# Reading the interface of a minibinder against a SocA-like Panacea domain

The target is a bacterial antitoxin SocA-like Panacea domain-containing protein, and the binder is a 79-residue minibinder. All structures and binding effects here are computed, with none measured.

Target sequence: MTVNIHNVADYFLNRVETEQGSSITHLKLQKLCYYAQAWYLAFEDEKLFGERFEAWVHGPVNPDLFQKYREYSWQNLPPVETFDSTMLTAEQLDHLDEVWEVYGRYDGKFLEDLTHQEDPWIEARDGYAPSERCNVDIDTNRMKMYYRQKSQVQ

Starting design: VPGESPDEREDREARQREFNAVASRIVAASIRAIIRNKDIPGAKALIRTIQGNGLEATPQLSLQLFYLVRVLRELKEAQ

The binder lays its third helix across a largely helical face of the target. Binder L63 and F66 sit in an aromatic-rich patch around target W39, while R70 and R73, further along the helix, form salt bridges with target E98. The preceding binder loop reaches target Y106 and F110. Each design is compared with the reference, the best design so far, beginning with this one.

## 1. R73F

Binder R73, in helix 3, lies against target E98 and pairs with its charge. Swapping it for phenylalanine gives a large predicted loss, and no reliable pose emerges. The likely cost is replacing a positive charge with a nonpolar ring beside an acidic surface.

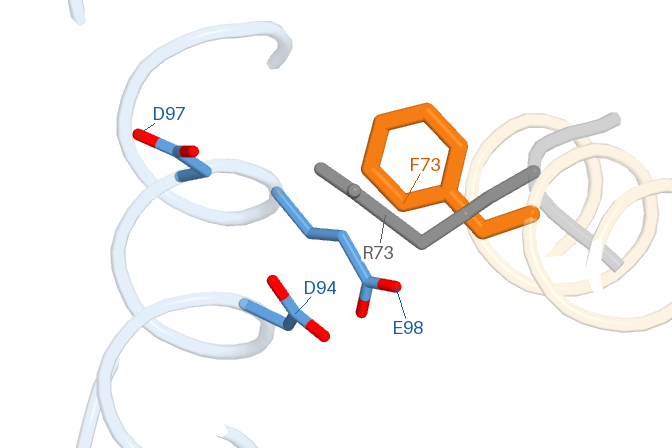
R73F near target D94, D97 and E98, with the old side chain in gray, the new one in orange and target residues in blue. Only one of the repeated predictions is pictured each time, with dashes for its possible hydrogen bonds; some don't hold up in repeat predictions, and the text doesn't count them.

## 2. R73Y

Tyrosine now replaces the same arginine and its salt bridge to target E98. The design ranks lower than the reference and cannot be placed with confidence. The drop is smaller than with phenylalanine, perhaps because the hydroxyl offers the carboxylates a polar partner.

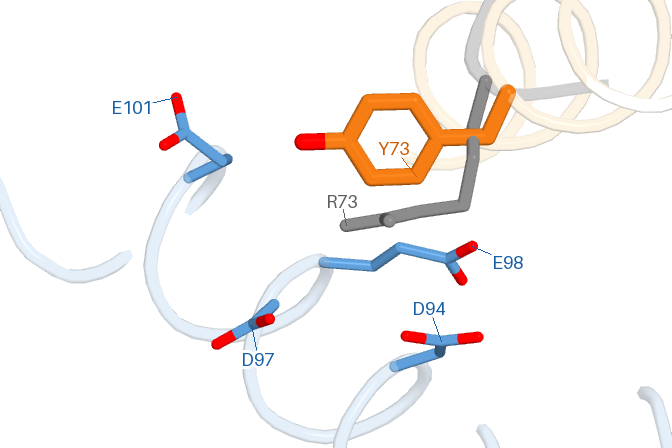
R73Y beside target D94, D97, E98 and E101.

## 3. Q51H/P59A

Binder Q51 in helix 2 rests on target R105, and P59, at the head of helix 3, meets target Q117. Together the swaps are expected to reduce affinity. The pose is uncertain, and this design alone cannot separate their effects.

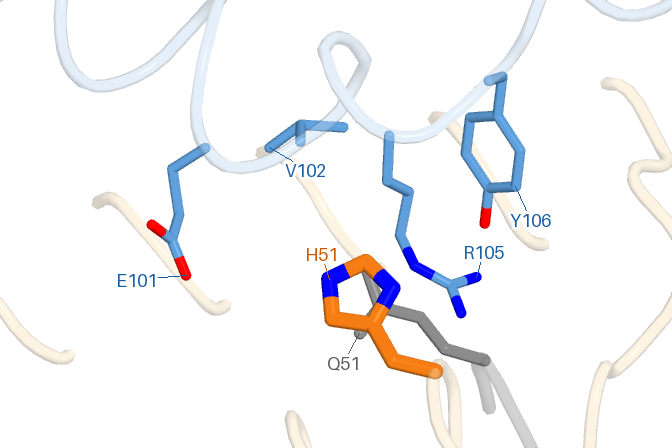
Q51H with target E101, V102, R105 and Y106.

## 4. E56I/R73Y

In the binder loop, E56 leans on and hydrogen bonds to target Y106, while binder R73 pairs with target E98. The combination is predicted to be harmful, with no dependable pose. Isoleucine cannot keep that side-chain hydrogen bond, but R73Y already ranks lower alone, so the part played by E56I is unclear.

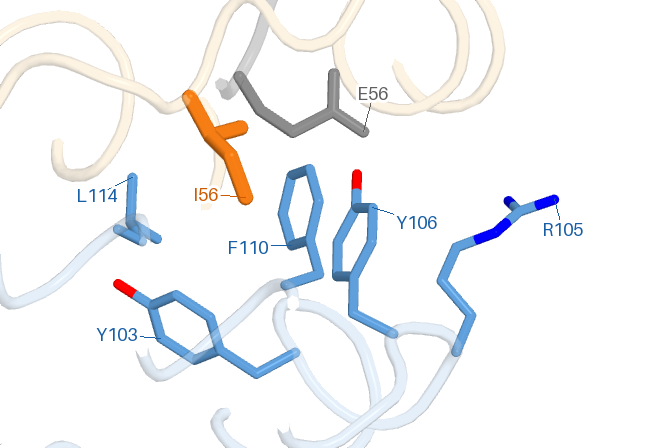
E56I among target Y103, R105, Y106, F110 and L114.

## 5. L63F/R70F

Two helix 3 residues become phenylalanine: L63, which nestles among target W39, Y146, Y147 and K150, and R70, which touches target F43 and bridges to E44 and E98. The result is a predicted loss without a settled pose. Crowding at 63 or the missing charge at 70 could each be responsible.

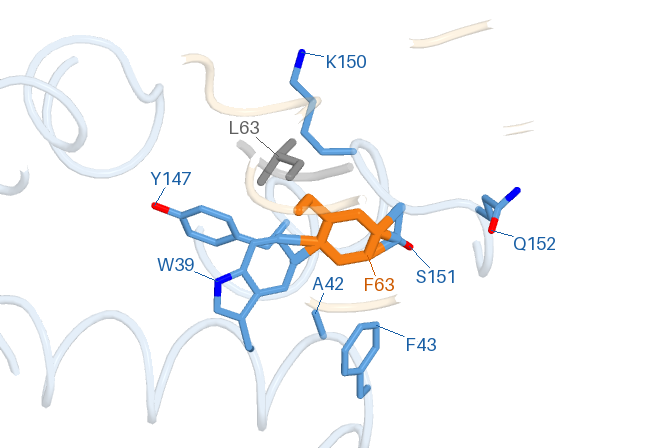
L63F with target W39, F43, Y147, K150 and S151.

## 6. P59A

Here binder P59, which rests against target Q117, becomes alanine on its own. This design ranks lower, and its placement is unresolved. Proline often suits the first turn of a helix, so in this sequence it may help organize the junction with the loop.

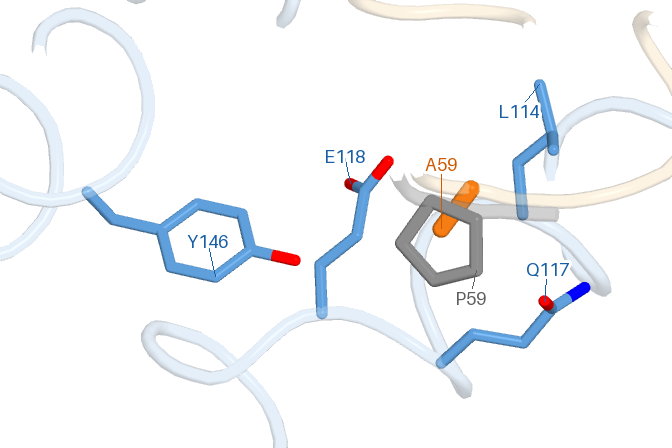
P59A near target L114, Q117, E118 and Y146.

## 7. Q60A/F66A

In helix 3, Q60 only grazes target K150, whereas F66 is surrounded by target W39, F43, E98, V99, V102 and Y103. Trimming both to alanine is expected to reduce affinity. No trustworthy pose results. An emptied hydrophobic pocket is the natural suspect, though the pair does not isolate it.

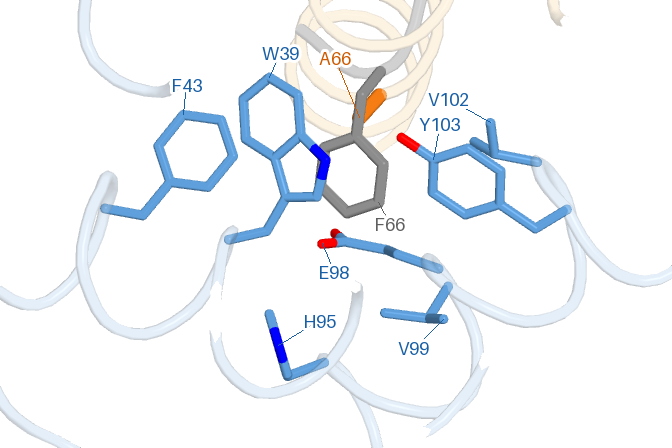
F66A, laid onto the earlier design's pose, among target W39, F43, V99, V102 and Y103.

## 8. Q64A

Binder Q64 lies in helix 3 and has no persistent contact with the target. Alanine here is predicted to be harmful and leaves the binding mode uncertain. The contacts do not explain this result.

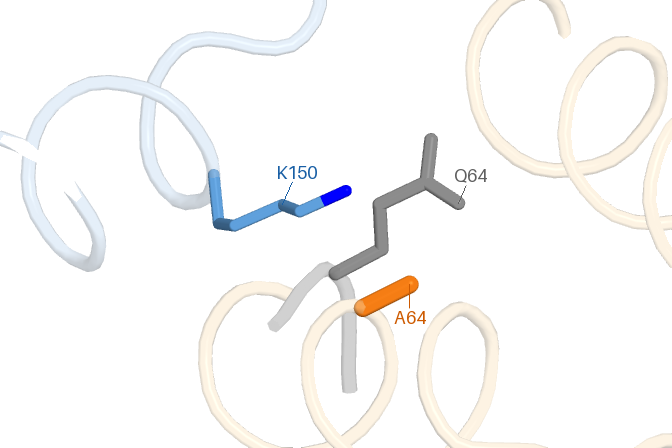
Q64A shown with target K150.

## 9. S62E

Binder S62 is a small helix 3 residue tucked against target L114. Glutamate brings a predicted loss, with no convincing pose. A longer, charged side chain is probably hard to accommodate against that leucine.

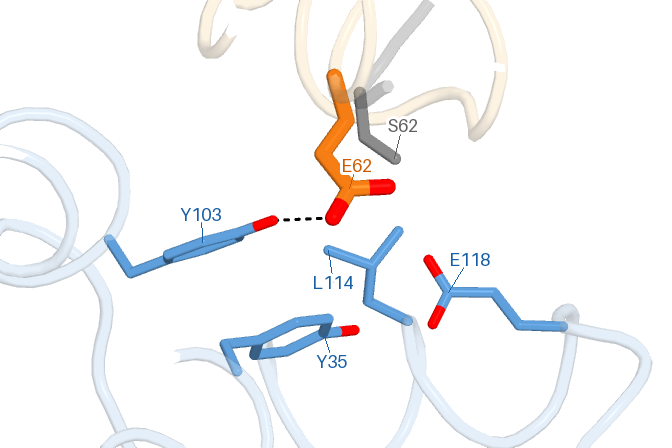
S62E with target Y35, Y103, L114 and E118.

## 10. R25N/F66Q

Binder R25 in helix 1 makes no lasting target contact, while F66 fills the pocket lined by target W39, F43 and Y103. The design ranks lower and lacks a well-defined pose, so the starting design remains the reference. A polar amide would seem a poor match for that pocket, but R25N may contribute too.

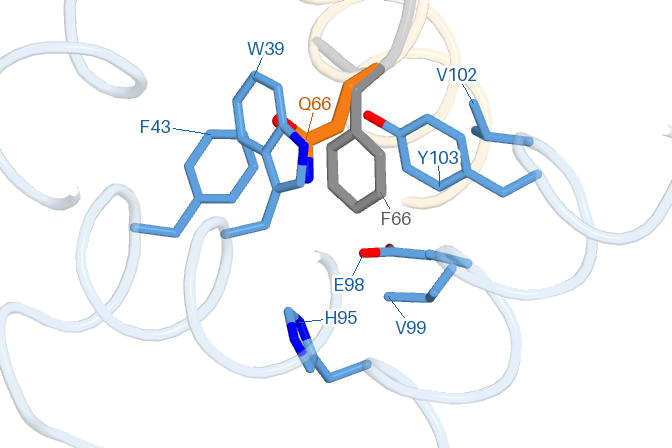
F66Q, superimposed on the earlier design's pose, with target W39, F43, V99, V102 and Y103.

## 11. T58D

Binder T58, the loop residue just before helix 3, only brushes target L114. Aspartate gives a large predicted gain, and this design becomes the reference.

D58 itself has no steady target partner, but contacts shift elsewhere. Binder A28 now meets target V153, binder R32 hydrogen bonds to that valine's backbone, and binder L63 reaches target S151. Binder E77 no longer sits near the like charge of target D94, while binder V69 and R70 lose contact with target E98 and the salt bridge to E44, respectively. The effect is probably indirect: threonine and aspartate can both cap a helix, but aspartate adds a negative charge that suits its amino-terminal end.

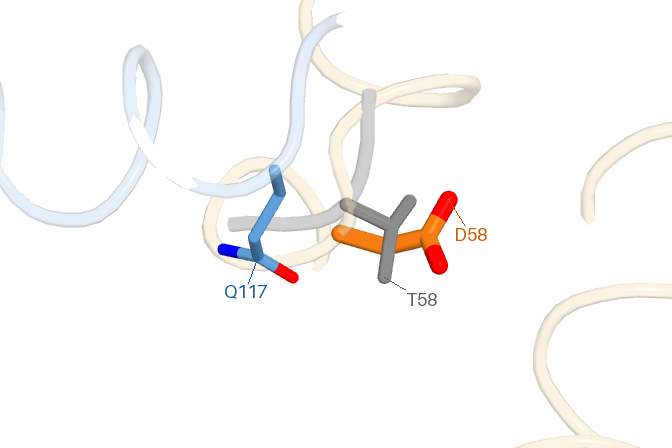
T58D shown with target Q117.

## 12. P59A

With D58 in place, binder P59, the neighbor of target Q117, is again swapped for alanine. This time the design ranks higher, and A59 is carried forward with D58.

A59 keeps the packing, and the backbones of binder A57 and A59 both gain hydrogen bonds to target Q117. Binder A28, I31 and R32 let go of target V153. Alanine has the backbone NH that proline lacks, and D58 may now steady the helix start enough to make proline dispensable. That would explain why the same swap fares differently beside threonine.

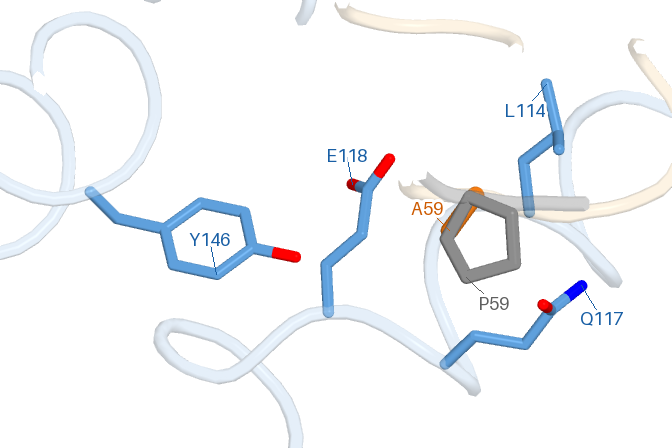
P59A alongside target L114, Q117, E118 and Y146.

## 13. D58Q

In the reference, binder D58 makes only glancing contact with target L114 and Q117. Glutamine is expected to reduce affinity sharply. Q58 skims the same residues, binder I31 and R32 pick up contacts at target V153 and Q154, and binder L63 loses target S151. With its own contacts so little changed, position 58 likely acts through binder shape: glutamine is uncharged and caps helices poorly.

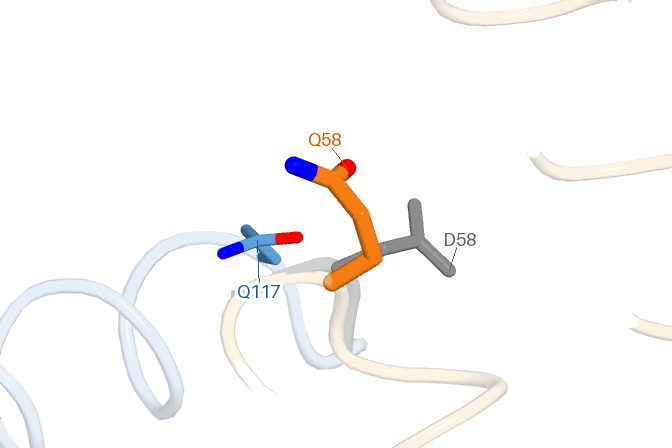
D58Q shown with target Q117.

## 14. R73H

Binder R73 now bridges to target D97 and E101 while lying against E98. Histidine is predicted to be harmless, ranking about level, and the reference keeps arginine. H73 still rests on target E98 and hydrogen bonds to it and E101, while binder Q60 loses its packing on target K150. Hydrogen bonds apparently can stand in for the salt bridges, although the earlier aromatic swaps here had a different background.

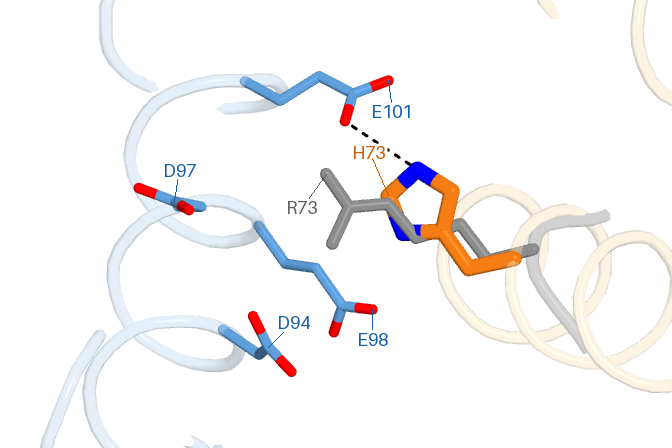
R73H beside target D94, D97, E98 and E101.

## 15. Q60A

Binder Q60 lies along target K150 in the reference and hydrogen bonds to its backbone. Shortening it to alanine gives a predicted loss. A60 has no consistent target contact, and a new one between binder A28 and target V153 seems not to compensate. Glutamine probably supplies both the reach and the amide needed here.

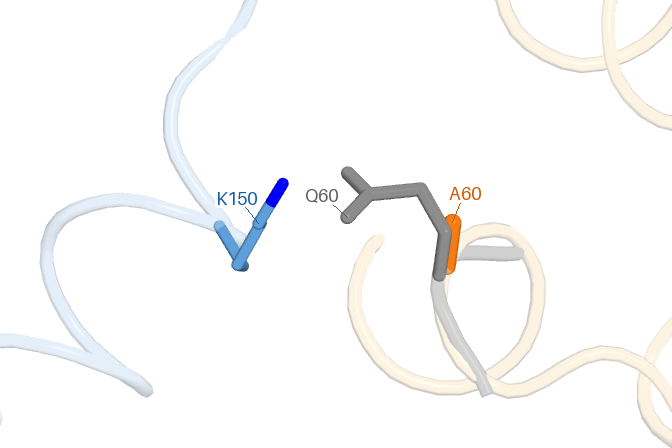
Q60A shown with target K150.

## 16. F66I

The ring of binder F66 contacts target W39, F43, E98, V99, V102 and Y103. With isoleucine as the only swap, the design ranks far lower and has no reliable pose. Hydrophobicity alone appears insufficient, as a shorter, branched side chain is unlikely to fill the space a flat ring occupies.

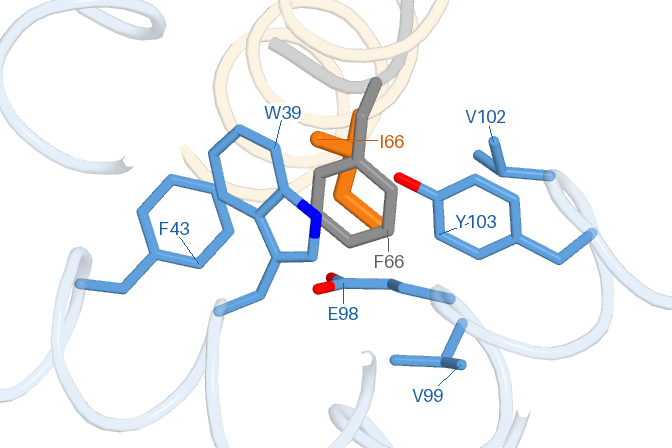
F66I among target W39, F43, E98, V99, V102 and Y103.

## 17. E56M/F66L

Binder E56 hydrogen bonds to target Y106 and touches both it and F110, while binder F66 occupies the aromatic pocket. Changing both is predicted to be very harmful, and the pose is indeterminate. Methionine gives up a carboxylate and leucine gives up a ring; either or both could matter.

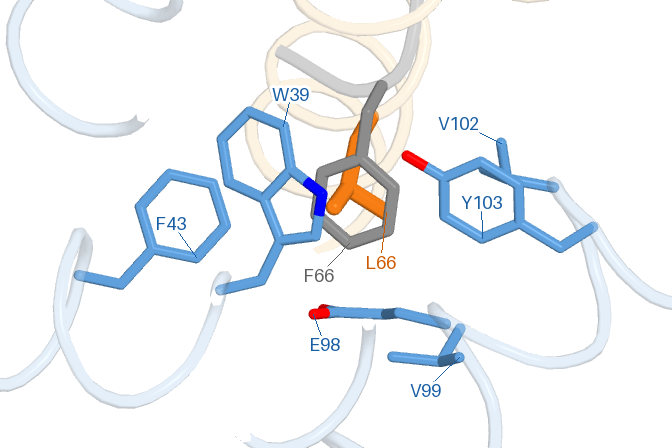
F66L with target W39, F43, E98, V99, V102 and Y103.

## 18. E56D/A57N

Both swaps fall in the binder loop. E56 contacts target Y106 and F110, while A57 rests on target F110 and bonds through its backbone to target Q117. The pair is expected to enhance affinity and becomes the reference.

D56 keeps the hydrogen bond and packing with target Y106 but no longer reaches F110. N57 preserves alanine's contacts, and binder Y67 loses its contact with target V153. No added contact explains the gain. Aspartate and asparagine both suit turns and may settle the loop, though neither can be credited separately.

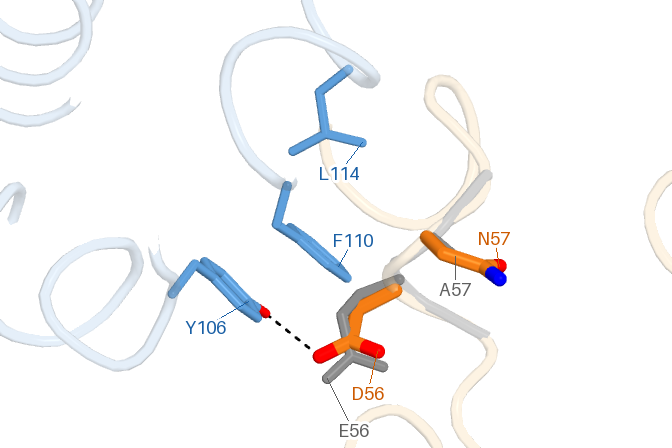
E56D/A57N near target Y106, F110 and L114.

## What this target wants from a binder

The best design overall is design 18, which carries E56D/A57N/T58D/P59A. It ranks far higher than the start and has a confidently predicted interface.

Final sequence: VPGESPDEREDREARQREFNAVASRIVAASIRAIIRNKDIPGAKALIRTIQGNGLDNDAQLSLQLFYLVRVLRELKEAQ

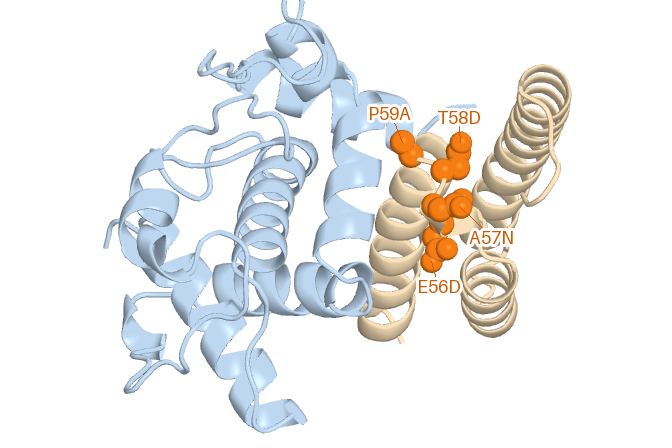
The whole final complex, with the target pale blue, the binder pale orange and side chains that differ from the start as orange spheres.

The predictions favor a hydrophobic center on helix 3: phenylalanine at binder position 66 against target W39, F43, V99, V102 and Y103, with L63 beside it and a small residue at 62 facing target L114. Polar groups flank this center. Binder Q60 reaches the backbone of target K150, and binder R70 and R73 face the acidic stretch of target D97, E98 and E101, with histidine tolerated at 73. L63 and R70 change only together in this series, so their individual requirements are less certain.

In the binder loop, the predictions favor a carboxylate at 56 for target Y106, best as the D56/N57 pair, and especially aspartate at 58, despite its scant contact. Alanine at 59 offers its backbone to target Q117, but is favored only with D58 present.

They disfavor giving up the ring at 66, phenylalanine or tyrosine at 73, glutamate at 62, glutamine at 58, and alanine at 60 or 64.